The target was ciliary neurotrophic factor from Pelobatidae.

Target sequence: MEILNDHLLDILSIQEEDGKENKRQALRLVVFMRAQSDGLVKEYLHFQGAPLSNPDYNQKPQTEGLPTLEDLPASPWKRLSLSVSAFASLASWFESVILWQTDLNPKAKQLHKRLETCHQQLKALCSSLATILGRTDLSYPSTPTVSKTFAKKIAGYAVCVSFINWLQQTERDLAILIAETAV

Starting minibinder sequence: SDDEIAREILRFVATRLEKANANGDREEARRTYAELTGVLKILAEEMEDGPEFSAVNREALRELTEALRRATA

In silico complex, binder last:
Amino acid sequence: MEILNDHLLDILSIQEEDGKENKRQALRLVVFMRAQSDGLVKEYLHFQGAPLSNPDYNQKPQTEGLPTLEDLPASPWKRLSLSVSAFASLASWFESVILWQTDLNPKAKQLHKRLETCHQQLKALCSSLATILGRTDLSYPSTPTVSKTFAKKIAGYAVCVSFINWLQQTERDLAILIAETAV
Amino acid sequence: SDDEIAREILRFVATRLEKANANGDREEARRTYAELTGVLKILAEEMEDGPEFSAVNREALRELTEALRRATA
Repeated sequence: MEILNDHLLDILSIQEEDGKENKRQALRLVVFMRAQSDGLVKEYLHFQGAPLSNPDYNQKPQTEGLPTLEDLPASPWKRLSLSVSAFASLASWFESVILWQTDLNPKAKQLHKRLETCHQQLKALCSSLATILGRTDLSYPSTPTVSKTFAKKIAGYAVCVSFINWLQQTERDLAILIAETAV
Repeated sequence: SDDEIAREILRFVATRLEKANANGDREEARRTYAELTGVLKILAEEMEDGPEFSAVNREALRELTEALRRATA
């Protein structure tokens, strides 16, 4: 009967190791995405023309419907759950931004490829985080309609900034959750 | 909103125009004037039949367009 208790402890240890490994894999992806996104905001603004491309432009980007980092819960687990929803929303926003930039800046091929890479990596991250959280309800919400040129440019700026900020938050939360997991 | 975005762009244009008018480097000033003209052209096209834009912003657009014309004459 002690063998049965040891077996249960082994099963629980394997489940903890799998969960910890899933978090470490997600953390590695987030770190890689942050490195790949270094200079993303600067490159994006460069192609938009004035005023956004002007180095004196320092307005904070805002657009309706972006996931906010305000009033985050104290629990890193709850924050990670919010990050899945945020990244799903951002993935939908990236799809719109890519279409807009293809139209507004058709010659900016390097920017288009960079945005497409961010979009694909973001979907992979969403799937990875959903697995960690045991969520099967991942969906990509629609984004608000944006019709004006400057509003589209500013929305893309806000999307890029929000993306970077959520990656930073998620890296911290994954690190905390990994450290809290029993060895 | 679209009107808040227009207000911010018009403020940027006004500030940059004032700096360009005072700029002793005439070639840099000319490049700035051309940049601002392009910005106002796009904004004017978007505001022309857009009921979401305020009268205050429409007047600012008209004033800055005229000021740019005088600066480049």

Every structure and binding outcome here is a prediction drawn from a modeled interface, not a measurement.

## Step 1: E8T/F12W

Both mutations fell in binder helix 1, where E8 grazed target Q59 and F12 rested against target P51 and N54. The predicted effect on binding, judged against the starting design, was a large reduction. The variant could not be placed reliably on the target, and the loss could not be assigned to either mutation. The starting design remained the running best.

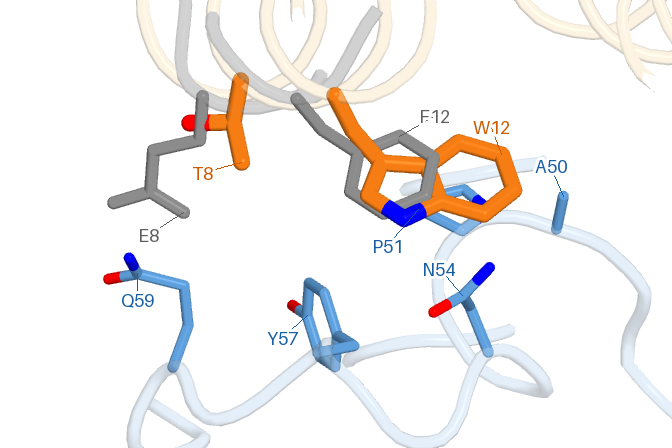
E8T/F12W laid onto the earlier pose, with old side chains in gray, new ones in orange, and target A50, P51, N54, Y57 and Q59 in blue. Only one of the repeated predictions is pictured each time, with dashes for its possible hydrogen bonds; the text goes by what most predictions agree on, which may be fewer bonds.

## Step 2: E8S

Binder E8, with its marginal contact to target Q59, was shortened to serine. Following E8S, the binder was predicted to bind more tightly. S8 hydrogen-bonded to target Y57 and Q59 and lay against Y57, so a small hydroxyl side chain probably fitted where the long glutamate could not. E8S was carried forward into the running best.

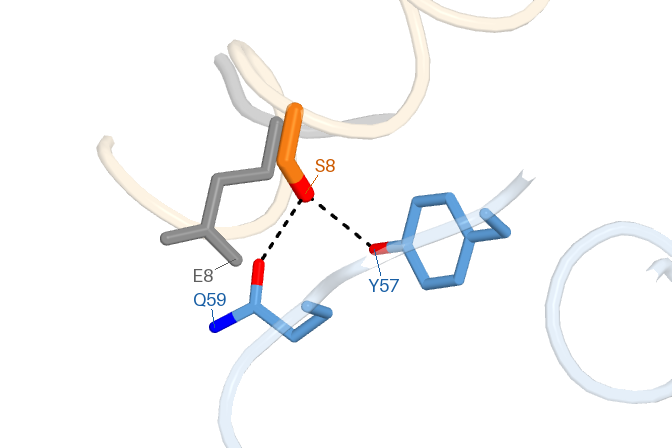
E8S beside target Y57 and Q59.

## Step 3: I5L/I42F

Binder I5, in helix 1, contacted target A151 and I154, while I42, in helix 2, contacted target T149 and F150. Modeling I5L/I42F suggested much poorer binding, and no dependable bound arrangement emerged. Both replacements were hydrophobic, so shape was the likelier problem, whether from leucine's different branching, phenylalanine's bulk or both.

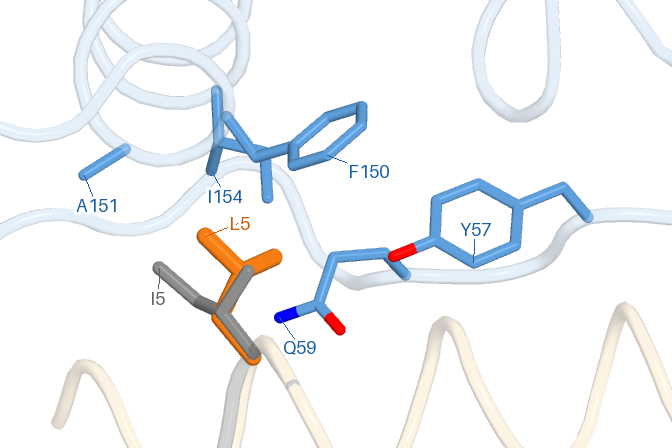
I5L laid onto the earlier pose, near target Y57, Q59, F150, A151 and I154.

## Step 4: F12W

In the running best, binder F12 lay against target P51, N54 and Y57. The predicted effect of F12W on binding was neutral. W12 kept those contacts, reached target A50 and hydrogen-bonded to target D56. Elsewhere, binder I9 gained contact with target P51, and binder E46 traded a hydrogen bond to target T149 for one to the backbone of target F150. The larger ring appeared to fit, but its added contacts brought no clear benefit, and the variant was not kept.

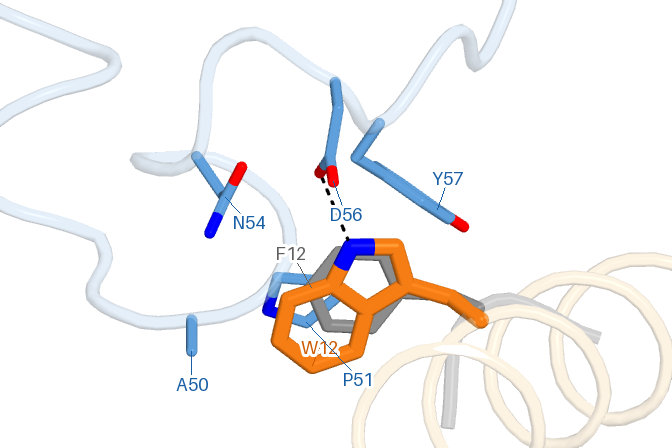
F12W among target A50, P51, N54, D56 and Y57.

## Step 5: R16Q

Binder R16, in helix 1, only brushed target N54 in the running best, although it had formed a salt bridge with target D56 in the starting design. Following R16Q, the binder was expected to bind less tightly. Q16 hydrogen-bonded to target D56, but binder I5, I42 and L43 lost contact with target A151, T149 and F150, respectively. A neutral amide may have been a poor substitute for a positive charge near the aspartate.

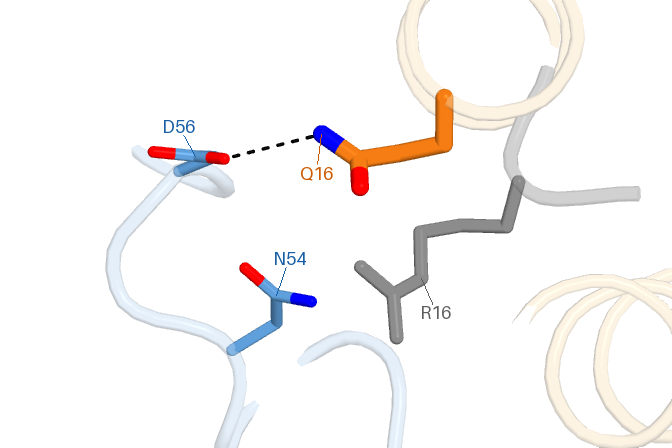
R16Q beside target N54 and D56.

## Step 6: I5E/R16I

These helix 1 mutations replaced binder I5, which touched target A151 and I154, and binder R16, which skimmed target N54. Modeling the pair suggested far poorer binding, with no trustworthy placement on the target. Putting a carboxylate against a nonpolar patch was plausibly costly, as was removing the arginine's charge, but their shares could not be separated.

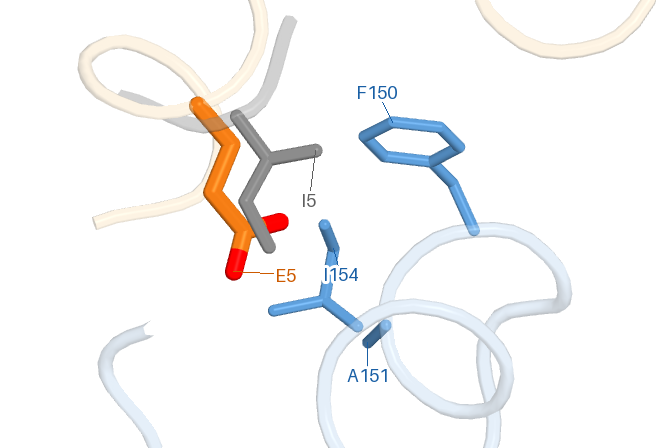
I5E near target F150, A151 and I154.

## Step 7: D2E

Binder D2, at the start of helix 1, sat against target K148. The computed effect of D2E on binding, judged against the running best, was a large reduction. No reliable complex was obtained, so there were no contacts to explain why one extra methylene group, with the charge unchanged, mattered so much.

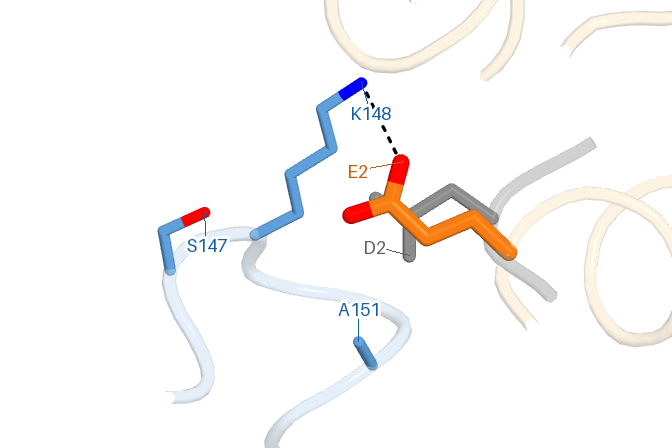
D2E near target S147, K148 and A151.

## Step 8: E46D

Binder E46, in helix 2, lay against target K148 and T149. It made a backbone hydrogen bond with the lysine and hydrogen-bonded to both the backbone and side chain of the threonine. Following E46D, the binder was predicted to bind much less tightly. D46 kept the packing and the threonine bonds but lost the backbone bond to target K148. Binder S8 also separated from target Y57, and binder F12 from target N54. Holding the same threonine with a shorter side chain may have shifted the whole binder.

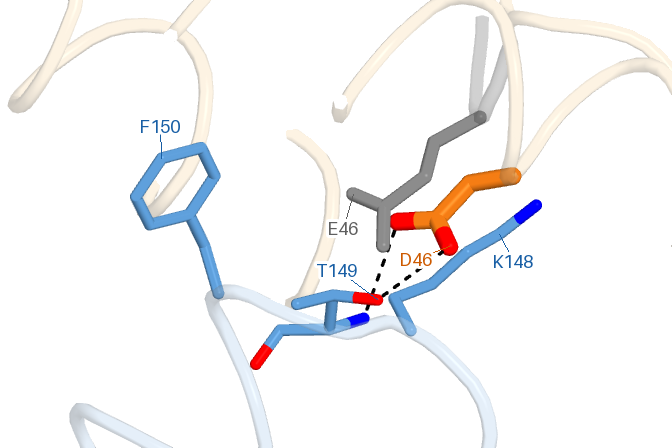
E46D beside target K148, T149 and F150.

## Step 9: G50Q

Binder G50 lay in the loop after helix 2 and had no consistent contact with the target. Modeling G50Q suggested much poorer binding. Q50 only grazed target K148, while distant binder S8 lost its hydrogen bonds to target Y57 and Q59. Glycine allows backbone angles that other residues disfavor, so the mutation may have reshaped the loop and altered how the helices met the target.

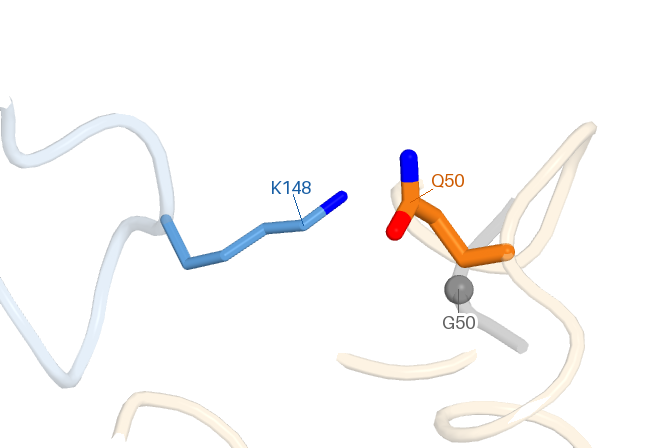
G50Q near target K148.

## Step 10: R16Q/I42T

Binder R16 lightly touched target N54, and binder I42 rested on target T149 and F150. The predicted effect of R16Q/I42T on binding was a reduction. Q16 made only glancing contact with target N54 and D56, and T42 retained target F150 but not T149. R16Q alone had given a broadly similar loss, so any separate cost of the smaller, more polar threonine was unclear.

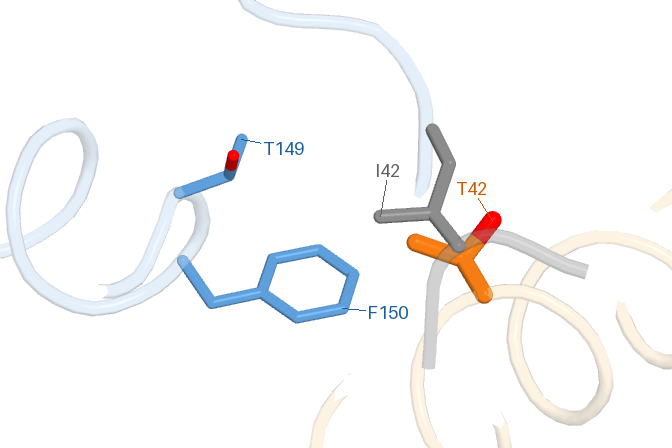
I42T beside target T149 and F150.

## Step 11: E46G

This mutation removed the side chain of binder E46, which packed and hydrogen-bonded along target K148 and T149. Following E46G, the binder was expected to bind far less tightly, and its position on the target became uncertain. Loss of the carboxylate's hydrogen bonds was a likely cause, and glycine may also have loosened helix 2.

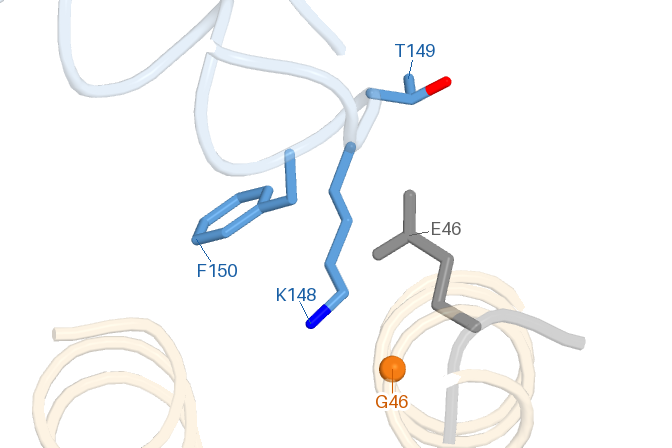
E46G near target K148, T149 and F150.

## Step 12: K19T/E52K

Binder K19, in helix 1, just reached target D56, and binder E52, in the loop, formed a salt bridge with target K148. Modeling K19T/E52K suggested much poorer binding and gave no credible bound structure. E52K would have set a positive charge beside the target lysine, while K19T removed one near the target aspartate. Either could have contributed, as neither was tested alone.

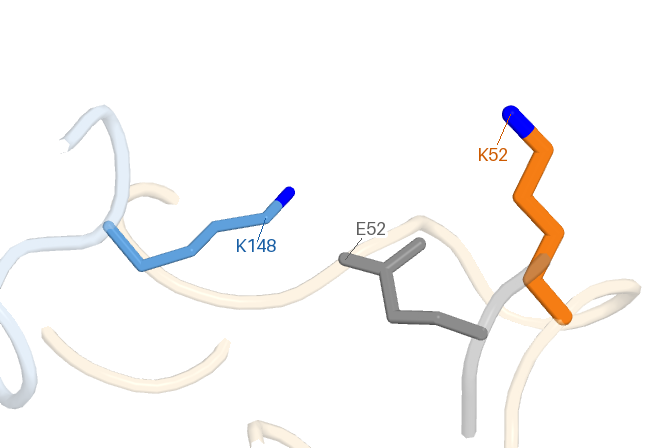
E52K laid onto the earlier pose, beside target K148.

## Step 13: F12W/V56E

Binder F12 contacted target P51, N54 and Y57, whereas binder V56, in helix 3, had no regular target partner. The predicted effect of F12W/V56E on binding, judged against the running best, was an improvement.

W12 kept the ring's contacts and hydrogen-bonded to target D56, and binder E56 stayed off the interface. Binder I9 gained target P51, and binder E46 bonded to the backbone of target F150, while binder S8 retained only its hydrogen bond to target Y57. Because F12W alone had been neutral on the same background, V56E appeared to supply the difference, by itself or together with the tryptophan. Direct contacts did not explain how. Both mutations joined E8S in the running best.

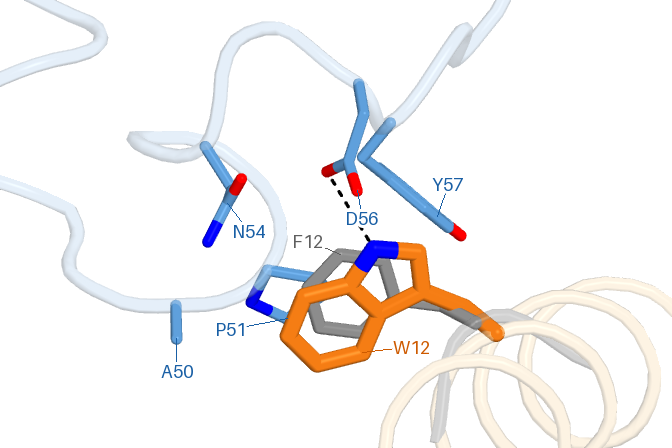
F12W among target A50, P51, N54, D56 and Y57.

## Step 14: E52D

Binder E52 still formed its salt bridge with target K148. Following E52D, the binder was predicted to bind about as tightly as the running best. The shorter D52 made no persistent target contact, which suggested that the bridge was dispensable, at least while the position stayed acidic. The mutation was not carried forward.

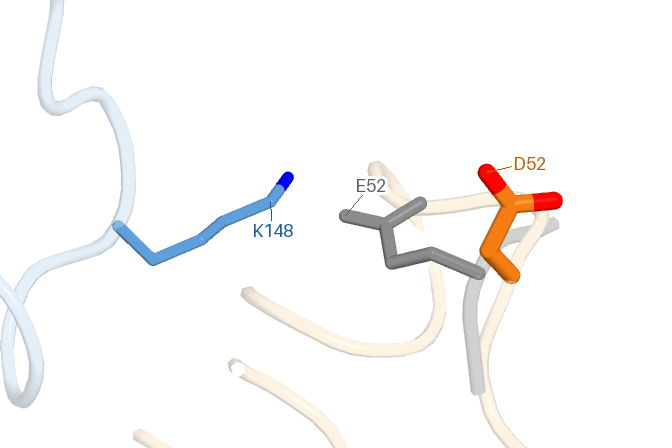
E52D near target K148.

## Step 15: F53E

Binder F53, in the same loop, leaned on target K148. Modeling F53E suggested far poorer binding. E53 did not engage the lysine despite its opposite charge. Binder S8 and E46 lost their hydrogen bonds to target Y57 and F150, respectively, and binder V39 moved off target A50. The ring probably offered a nonpolar surface to the lysine's hydrocarbon stem and may also have supported the loop.

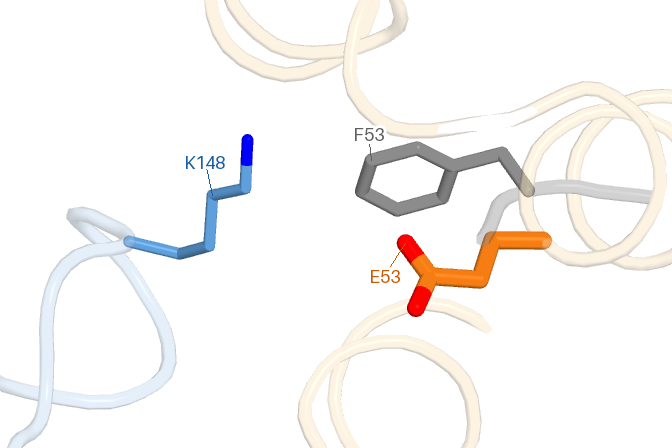
F53E near target K148.

## Step 16: E46W

In the running best, binder E46 packed and hydrogen-bonded at target K148 and T149, and also bonded to the backbone of target F150. The computed effect of E46W on binding was a large reduction. W46 touched target K148 and F150 but made none of those hydrogen bonds. Helix 1 contacts changed too, with binder D2, I5 and S8 losing their links to target K148, A151 and Y57, respectively. Together with E46D and E46G, this implied that the site needed both the reach and the hydrogen-bond acceptors of glutamate.

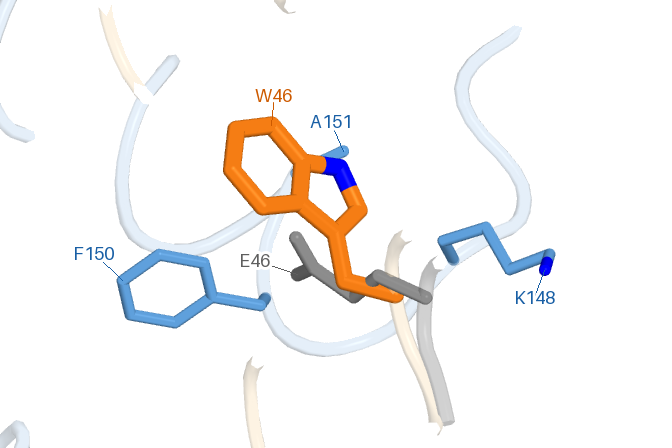
E46W with the old binder laid onto the new pose, near target K148, F150 and A151.

## Step 17: W12V

Binder W12 covered target P51, N54 and Y57 and hydrogen-bonded to target D56. Following W12V, the binder was predicted to bind much less tightly, and it could no longer be positioned with confidence. Valine was probably too small to span the surface that either aromatic ring had covered, and its beta branching is also less suited to a helix.

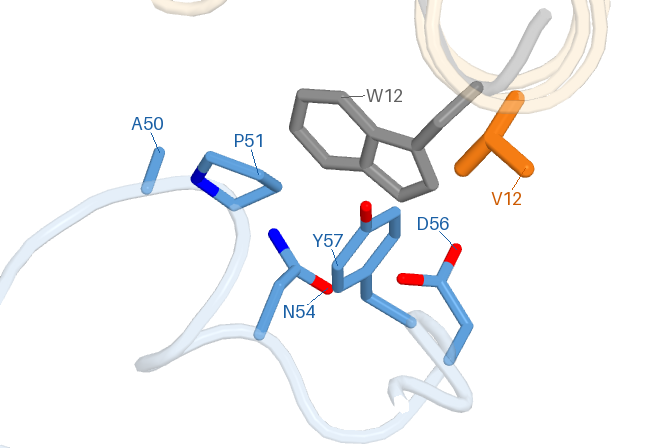
W12V laid onto the earlier pose, among target A50, P51, N54, D56 and Y57.

## Step 18: R16L

In this running best, binder R16 formed a salt bridge with target D56. Modeling R16L suggested poorer binding. L16 found no lasting contact with the target. As with glutamine, the result was consistent with a preference for a long, positively charged side chain near this acidic part of the target.

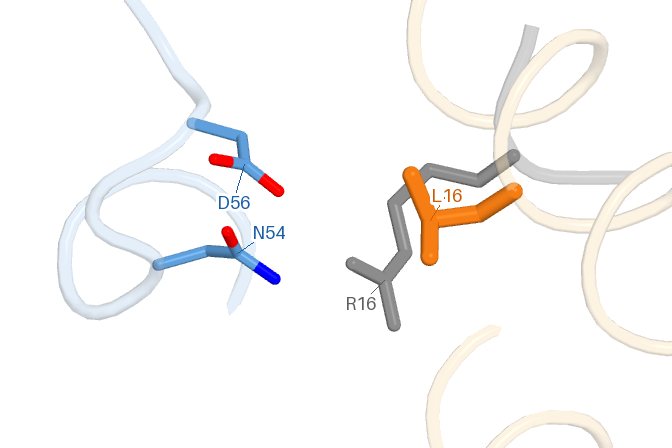
R16L near target N54 and D56.

## The final design

The best design overall was E8S/F12W/V56E, from step 13. It was predicted to bind far better than the starting design, and its interface was modeled with confidence.

Final sequence: SDDEIARSILRWVATRLEKANANGDREEARRTYAELTGVLKILAEEMEDGPEFSAENREALRELTEALRRATA

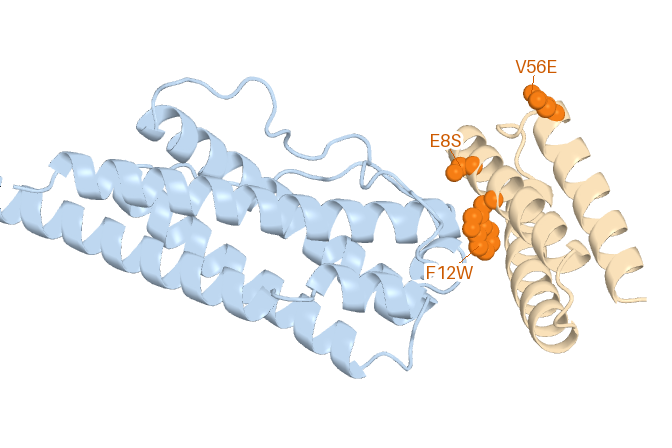
The whole final complex, with the target in pale blue, the binder in pale orange and the side chains that differ from the start as orange spheres.

## What the target wants from a binder

Along target A50 to Q59, the predictions favored a small hydroxyl side chain at binder position 8, an aromatic ring at 12 and arginine at 16. Serine bonded to target Y57, the ring covered target P51, N54 and Y57, and arginine paired with target D56. Phenylalanine and tryptophan performed about equally when compared directly, and the gain came when tryptophan was combined with glutamate at binder position 56, away from the interface.

Along target K148 to I154, the predictions most clearly favored glutamate at binder position 46, where it could reach the target backbone. They also favored keeping binder D2 and F53 against target K148, and glycine at binder position 50. Either acidic residue served at binder position 52. Binder I5, I9, I42 and L43 supplied nonpolar packing around target F150, and binder E35 and V39 covered target A50, although none of these was mutated alone.

The predictions disfavored shortening, removing or enlarging the side chain of binder E46, shrinking the ring at 12 to valine, neutralizing 16, lengthening D2, and placing glutamine at 50 or glutamate at 53. Binder mutations E8T, I5L, I5E, I42F, I42T, K19T and E52K appeared only in pairs with poorer predicted binding, so the case against each was less certain.